Engineer: Which surface of the target, a VanZ family protein from an Omnitrophica bacterium, does this nanobody cover?

Target: MPDKSGYIRFLKFWLPVYLYAGLIFIYSAQSSVAFVPEILYGDKLLHFVEYAILGYLIARAAKNSSSLQLRAHFRIFAVSLASLYGLSDEFHQYFVPGREVEILDALADAAGAVFGQMFLRA

Starting nanobody: QVQLQESGGGLVQAGGSLRLSCKASGITLSEYTNTWYRQAPGKERELVALISTLGDSDTVDSVKGRFTISRDNVQNTVYLEMNNLKPEDTAVYYCNAKNLATGEEYWGQGTQVTVSS

Structure prediction before any mutation:
Amino acid sequence: MPDKSGYIRFLKFWLPVYLYAGLIFIYSAQSSVAFVPEILYGDKLLHFVEYAILGYLIARAAKNSSSLQLRAHFRIFAVSLASLYGLSDEFHQYFVPGREVEILDALADAAGAVFGQMFLRA
Amino acid sequence: QVQLQESGGGLVQAGGSLRLSCKASGITLSEYTNTWYRQAPGKERELVALISTLGDSDTVDSVKGRFTISRDNVQNTVYLEMNNLKPEDTAVYYCNAKNLATGEEYWGQGTQVTVSS
Repeated sequence: MPDKSGYIRFLKFWLPVYLYAGLIFIYSAQSSVAFVPEILYGDKLLHFVEYAILGYLIARAAKNSSSLQLRAHFRIFAVSLASLYGLSDEFHQYFVPGREVEILDALADAAGAVFGQMFLRA
Repeated sequence: QVQLQESGGGLVQAGGSLRLSCKASGITLSEYTNTWYRQAPGKERELVALISTLGDSDTVDSVKGRFTISRDNVQNTVYLEMNNLKPEDTAVYYCNAKNLATGEEYWGQGTQVTVSS
């Protein structure tokens, strides 16, 4: 029988990461942000919050990994992966009509990820 | 009820050795990933070594070659053999048992290890 422990870990920890990253991508691929009905000033706050959530989810998944390296370095892994995802998302926006590539969005993404992973205990 | 009881801590001079033990009751340790953590004063708790349900073990780079984790399934005990101890190894050492599939997790109370220079 195949070992189901890896499957359960994926569903509990990594699937939320992939689903949330997909939601970020779908939102980023739209030419308009009309689906954000109530927001404080600045798209930078939105980037910060989005990537705080993503950074938290990645950190949670890494902390619960079977890999010693991921568990030992879960904070750095989470910030690095979330930040790279944010950079790739900025690159993708080059191909979306009506969207602009902004370096400050990438900085907000990284800052969000740092903040989000802080909610996990070591 | 589940209990993890650490023992074997104490004061030792730099270069010395200690063997920590973690005896479990209420669970079978071989069904969990067993991990030793440590927390030095003013620092975040950090992973030191683990042994999987399959018996595969690993240690973090800072203690590689000096610390060895092992498990005795008959005694239901996990060990941390610490050799060539350094003052930076001073910390409270915690035993952890975690089912990585379900997240079920147990902690011991910790045992103090102090390495004097």

Analyst: It covers a largely basic surface made of the N-terminal region, the stretch from Asn64 to Arg75, and the C-terminus. The binder's Leu47, Leu50, Asp58 and Val60 gather around target Leu68. Its framework Tyr37 hydrogen-bonds to target Arg71, and its Glu44 forms a salt bridge with Arg75. CDR3 reaches target Ser5, Ile8, Lys12, Asn64 and Ser66. Numbering is sequential along each chain, not an antibody scheme. All structures and outcomes here are predictions, with no measured affinities behind them.

Engineer: With that design as the reference, what does p.Asp58Ile + p.Thr59Trp do?

Analyst: It is expected to hurt badly. In CDR2, Asp58 rests against target Leu68 and Thr59 only grazes it. A leucine might seem to invite greasier neighbors, but the variant has no reliable pose, so its new contacts are unknown.

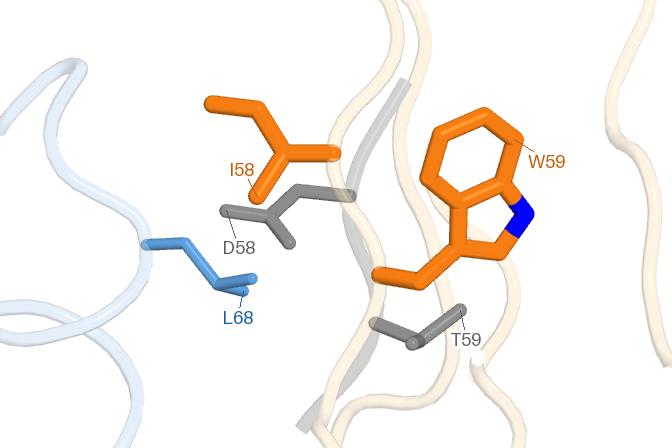
The p.Asp58Ile + p.Thr59Trp site near target Leu68, with old side chains gray, new ones orange and target residues blue. Each close-up shows one of several predicted models, with close polar atoms joined by dashes; the discussion ignores those that don't recur across predictions.

Engineer: What about p.Thr35Trp + p.Leu50Ile?

Analyst: That comes out behind in the prediction. Thr35 in CDR1 brushes target Arg71, and Leu50 in CDR2 lies against Leu68. The variant cannot be placed with confidence. Tryptophan's bulk or isoleucine's branching near the backbone could each disturb the fit.

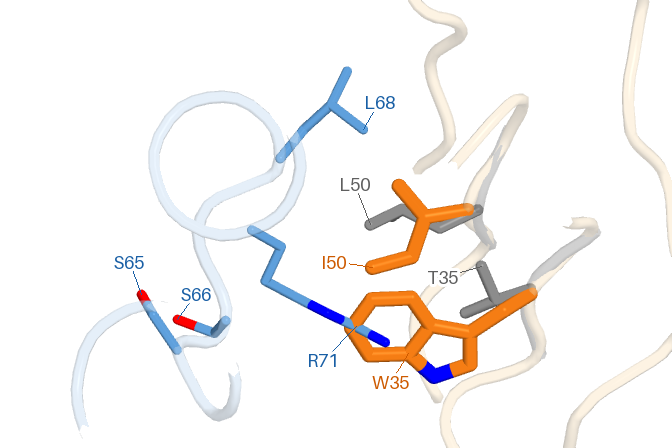
The p.Thr35Trp + p.Leu50Ile variant laid onto the reference pose, with target Ser66, Leu68 and Arg71.

Engineer: How does p.Asp58Phe + p.Thr59Asp fare?

Analyst: It is far inferior by the score. An aromatic ring replaces the aspartate against target Leu68, and the negative charge moves one position along. No dependable pose emerges, suggesting that the shifted charge cannot stand in for the original arrangement.

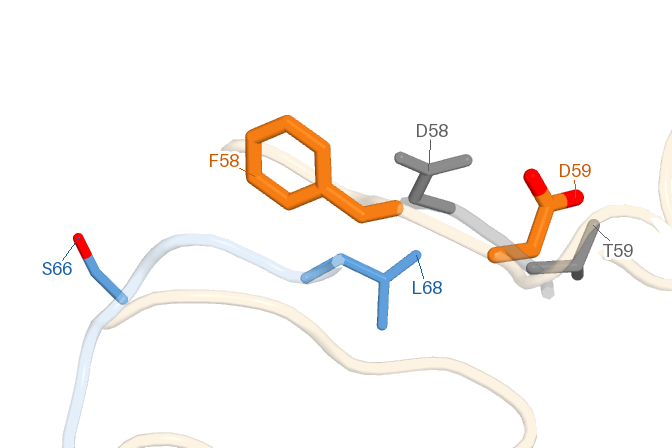
Binder mutations p.Asp58Phe + p.Thr59Asp beside target Ser66 and Leu68.

Engineer: And p.Thr33Tyr + p.Asp58Met?

Analyst: The pair is a predicted loss. Thr33 in CDR1 only skims target Arg71. Tyrosine could in principle stack on an arginine, and flexible methionine could mold to Leu68, but the pose is too uncertain to support either idea.

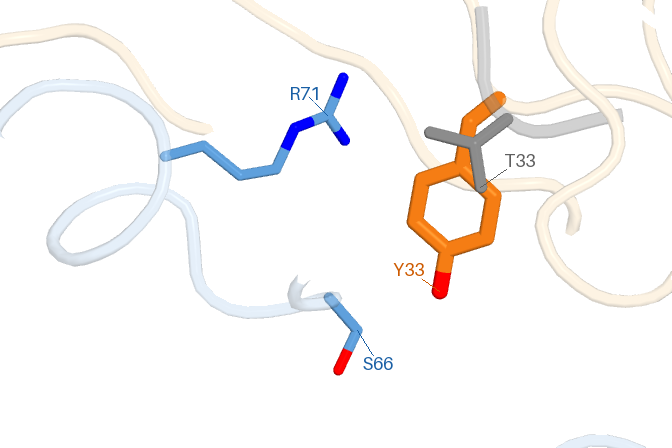
The p.Thr33Tyr mutation with target Ser66 and Arg71.

Engineer: What happens with p.Leu50Arg + p.Ala101Val?

Analyst: It falls far behind in the prediction. Leu50 sits on target Leu68, while Ala101 in CDR3 meets Ser5 and Ile8. The variant lacks a trustworthy pose. A positive charge beside Leu68 and near Arg71 is a plausible liability, though its effect is not isolated.

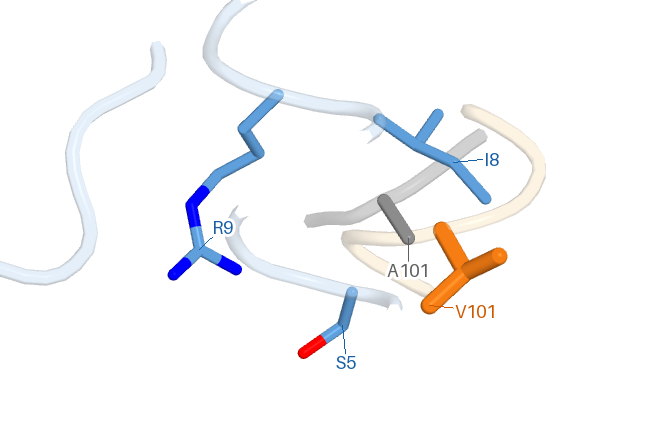
The p.Ala101Val mutation near target Ser5, Ile8 and Arg9, with the variant overlaid on the reference pose.

Engineer: What does p.Leu100Phe + p.Gly103Pro give?

Analyst: It gives a large predicted loss. In CDR3, Leu100 leans on target Ser66, and Gly103 has no lasting contact. Proline restricts the backbone and may reshape the loop, while phenylalanine needs more room. The uncertain pose cannot distinguish these explanations.

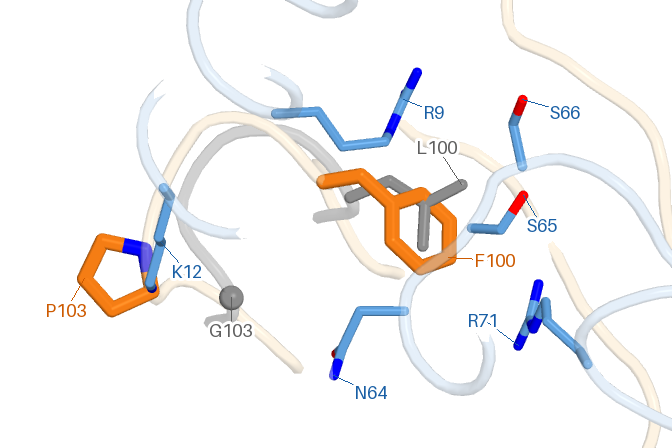
The p.Leu100Phe + p.Gly103Pro sites among target Arg9, Lys12, Asn64 and Ser66.

Engineer: How about p.Leu50Tyr + p.Ala101Val?

Analyst: This is inferior by the score. The original contacts with target Leu68, Ser5 and Ile8 give way to an unresolved pose. The loss is smaller than with arginine at 50 and the same valine, so tyrosine seems the less disruptive of the two.

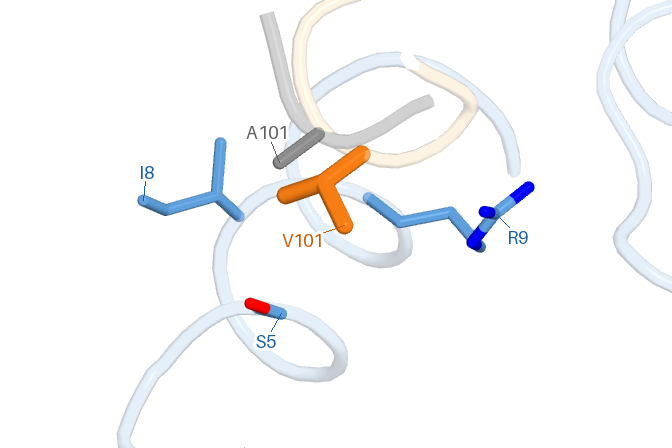
Binder mutation p.Ala101Val facing target Ser5, Ile8 and Arg9.

Engineer: Where does p.Leu50Pro + p.Asp58Tyr land?

Analyst: It lands behind the reference in the prediction. Both original residues press on target Leu68, so that patch changes on two sides at once. Proline also removes a backbone hydrogen-bond donor and may distort the strand. No convincing pose is found.

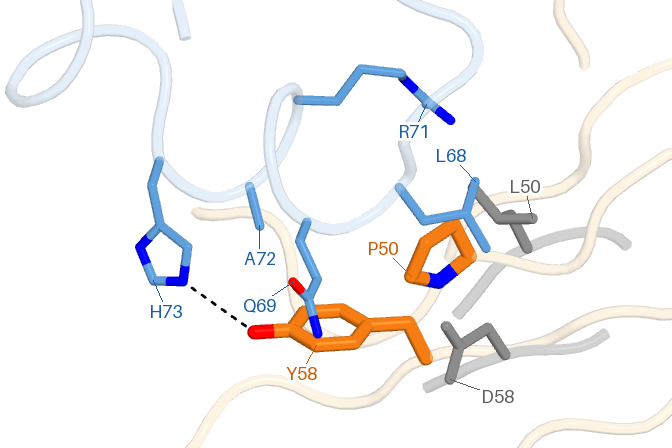
The p.Leu50Pro + p.Asp58Tyr pair near target Leu68, Arg71 and Ala72.

Engineer: What is the outcome for p.Leu100Tyr + p.Ala101Ser?

Analyst: It is expected to hurt. Hydroxyl-bearing side chains replace the nonpolar ones touching target Ser66, Ser5 and Ile8. Serine may be a poorer partner for Ile8, and tyrosine may be too large, but without a credible pose both remain guesses.

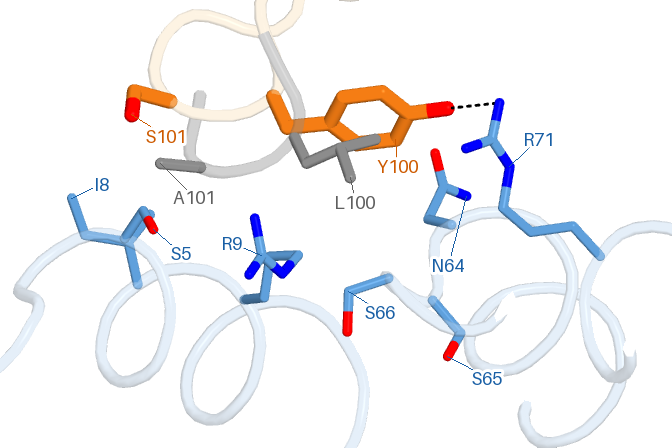
The p.Leu100Tyr + p.Ala101Ser sites with target Ser5, Ile8, Arg9 and Ser66.

Engineer: And p.Thr59Ala + p.Gly103Glu?

Analyst: That comes out ahead in the prediction and becomes the reference. Where Gly103 had no stable contact, Glu103 forms a salt bridge with target Lys12, touches Phe13 and Asn64, and hydrogen-bonds to Asn64. Ala59 grazes Leu68 just as threonine did. Elsewhere, binder Leu50 gains contact with Arg71, and the Ala101 backbone hydrogen-bonds to Lys12. An acid meeting a lysine is the likeliest explanation, although the mutations come together.

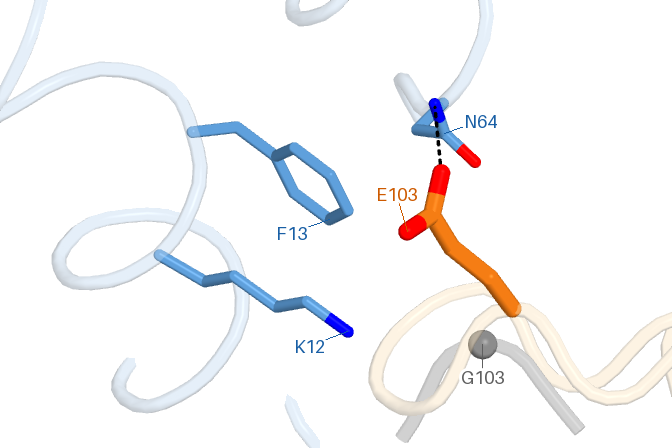
The p.Gly103Glu mutation with target Lys12, Phe13 and Asn64.

Engineer: On that reference, what does p.Leu54Ile + p.Asp58Tyr do?

Analyst: It is far inferior by the score. Leu54 in CDR2 rests on target Pro2 and Asp58 on Leu68, and the variant has no secure placement. Isoleucine, phenylalanine, methionine and tyrosine at 58 all appear in losing pairs, hinting that the small acid matters. Its contact with a leucine does not explain why.

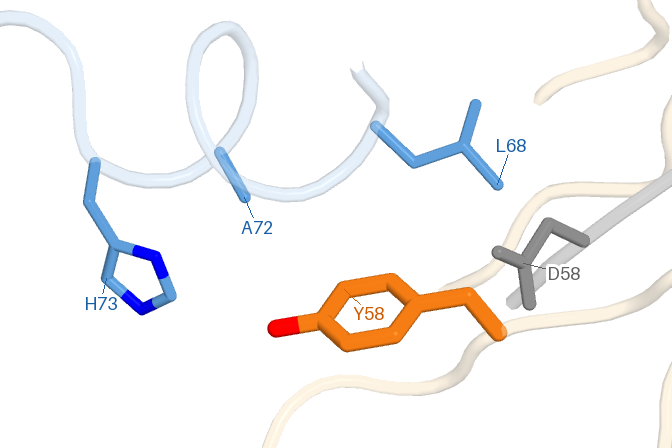
Binder mutation p.Asp58Tyr beside target Leu68, Ala72 and His73.

Engineer: What about p.Leu54Tyr + p.Asp56Asn?

Analyst: It is about level by the score, so the reference stays. Tyr54 trades leucine's contact with target Pro2 for a faint touch on Asp3. Neither aspartate nor asparagine at 56 engages the target steadily. This edge of CDR2 appears to tolerate some change.

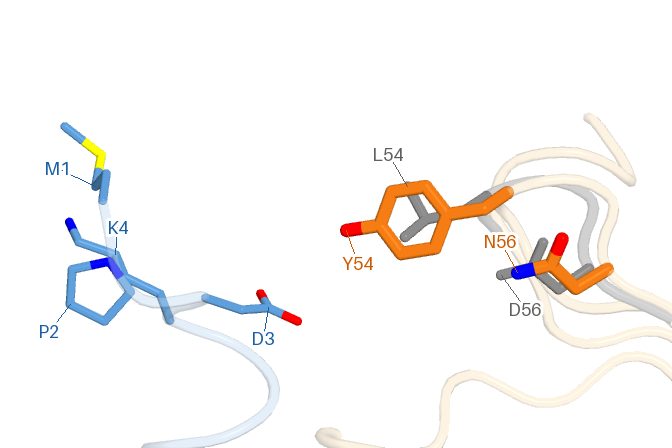
The p.Leu54Tyr + p.Asp56Asn pair alongside target Met1, Pro2, Asp3 and Lys4.

Engineer: How does p.Asp56Tyr + p.Asn99Asp compare?

Analyst: It is a predicted gain, and both mutations carry forward. Tyr56 reaches target Pro2, which the aspartate did not, and aromatic rings pair well with proline. Position 99 in CDR3 has no steady contact before or after, while binder Leu50 loses its contact with Arg71. The ring is the visible candidate, but Asp99 could contribute through its charge or the loop's shape.

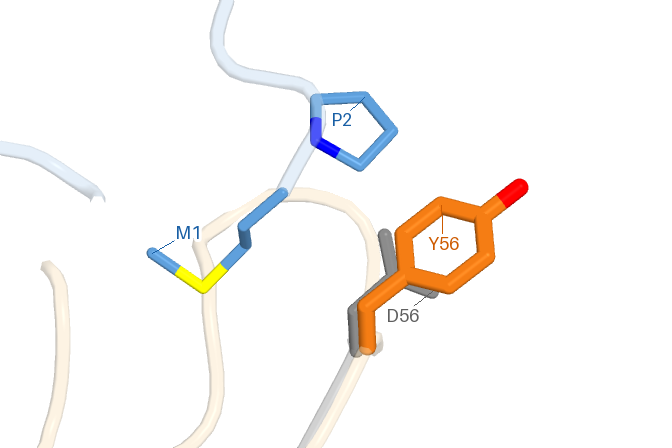
The p.Asp56Tyr mutation near target Met1 and Pro2.

Engineer: What follows from p.Thr35Trp + p.Tyr56Asp?

Analyst: The pair is expected to hurt severely. In the current reference, Thr35 hydrogen-bonds to target Arg71 and Tyr56 lies on Pro2. The variant removes both side chains and has no reliable pose. Earlier designs hold a pose with Asp56, so suspicion falls more on the bulky tryptophan, now seen in two losses.

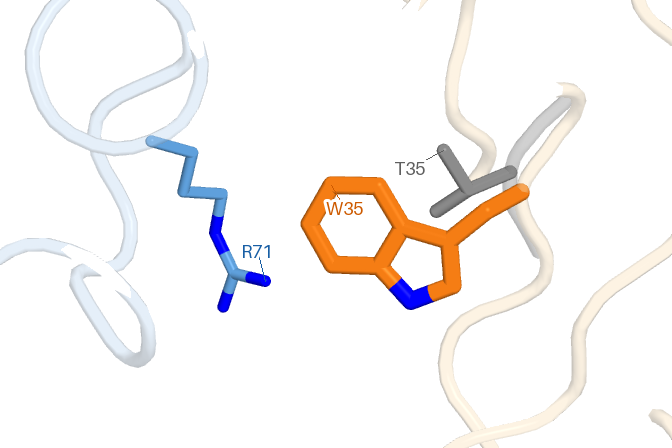
Binder mutation p.Thr35Trp next to target Arg71.

Engineer: And p.Leu100Ile + p.Ala101Trp?

Analyst: That comes out far behind in the prediction. Leu100 now contacts target Arg9, Asn64 and Ser66, while Ala101 touches Ile8 and bonds to Lys12 through its backbone. The variant's placement is unresolved. Tryptophan may overfill the space by the target's first helix, though isoleucine at 100 could share the responsibility.

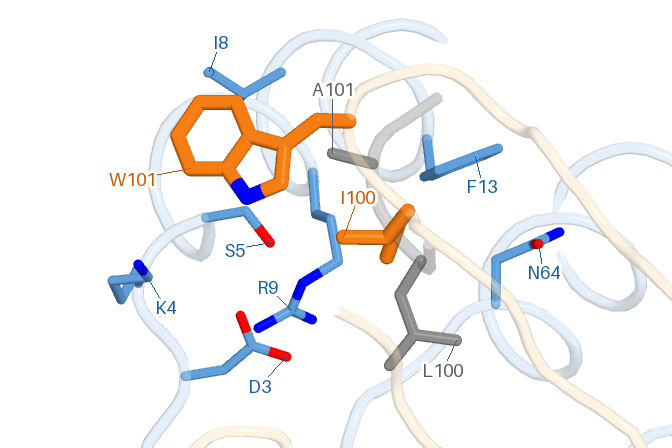
The p.Leu100Ile + p.Ala101Trp variant superimposed on the reference pose, with target Ile8, Arg9, Phe13 and Asn64.

Engineer: What does p.Leu100His + p.Ala101Ile do?

Analyst: It is superior by the score and becomes the reference. His100 keeps the contact with target Arg9, gives up Ser66, and hydrogen-bonds to Asn64, which leucine's side chain cannot do. Ile101 covers Arg9 as well as Ile8 and retains the backbone bond to Lys12. Binder Leu50 regains Arg71, while Glu103 lets go of Asn64. A polar ring beside a medium-sized hydrophobe seems to suit this mixed surface, but neither can be credited alone.

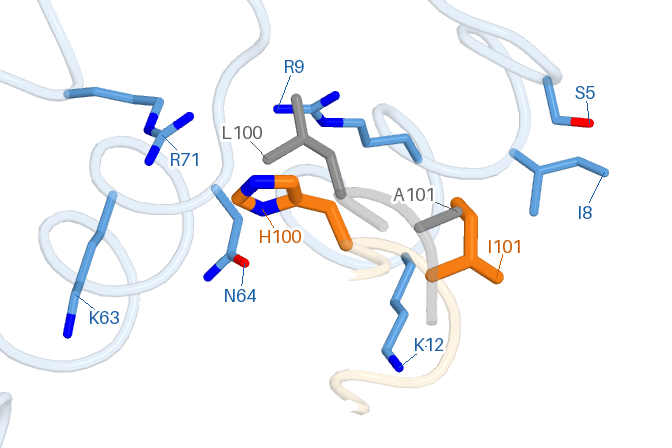
The p.Leu100His + p.Ala101Ile pair among target Ile8, Arg9, Lys12 and Asn64.

Engineer: How does p.Ser52Arg + p.Lys98Arg fare?

Analyst: It is a large predicted loss. Ser52 in CDR2 hydrogen-bonds to the backbone of target Pro2, and Lys98 in CDR3 to Asn64. The variant yields no dependable pose. Arginine can donate hydrogen bonds too, but its reach and geometry differ, and this pair adds positive charge against a basic surface.

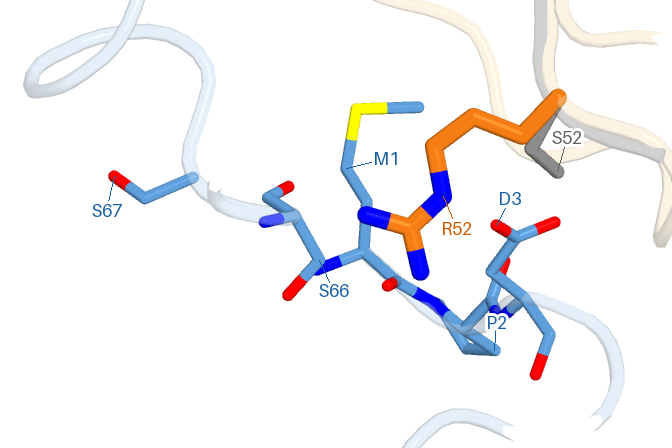
The p.Ser52Arg mutation near target Met1, Pro2 and Asp3, with the variant laid onto the reference pose.

Engineer: Which design is best overall?

Analyst: It is the one carrying p.Asp56Tyr + p.Thr59Ala + p.Asn99Asp + p.Leu100His + p.Ala101Ile + p.Gly103Glu. It comes out far ahead of the start in the prediction, with moderate confidence in its interface.

Final nanobody: QVQLQESGGGLVQAGGSLRLSCKASGITLSEYTNTWYRQAPGKERELVALISTLGYSDAVDSVKGRFTISRDNVQNTVYLEMNNLKPEDTAVYYCNAKDHITEEEYWGQGTQVTVSS

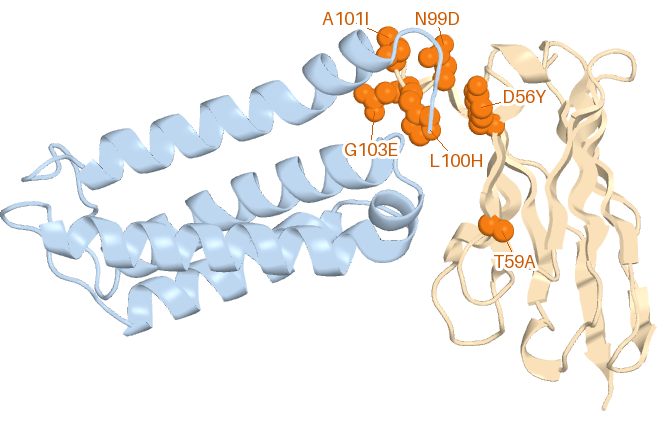
The whole final complex, with the target pale blue, the binder pale orange and side chains that differ from the start as orange spheres.

Engineer: So what does this target want from a binder?

Analyst: The predictions favor keeping the binder's Leu47, Leu50 and Asp58 around target Leu68, its hydrogen-bonding Thr35 and Tyr37 at Arg71, and its acidic Glu44 opposite Arg75. At the target's N-terminus, they favor small polar Ser52 and Thr53 for hydrogen bonds, with Leu54 and aromatic Tyr56 against Pro2. In CDR3, they favor Lys98 and His100 bonding to target Asn64, a medium-sized hydrophobe at 101 against Ile8 and Arg9, and an acid at 103 facing Lys12.

They disfavor variants that replace binder Leu50 or Asp58, put tryptophan at 35, 59 or 101, introduce proline at 50 or 103, or bring in arginine at 50, 52 or 98. Since every variant changes two residues, these are warnings about combinations, and the individual causes remain inferences.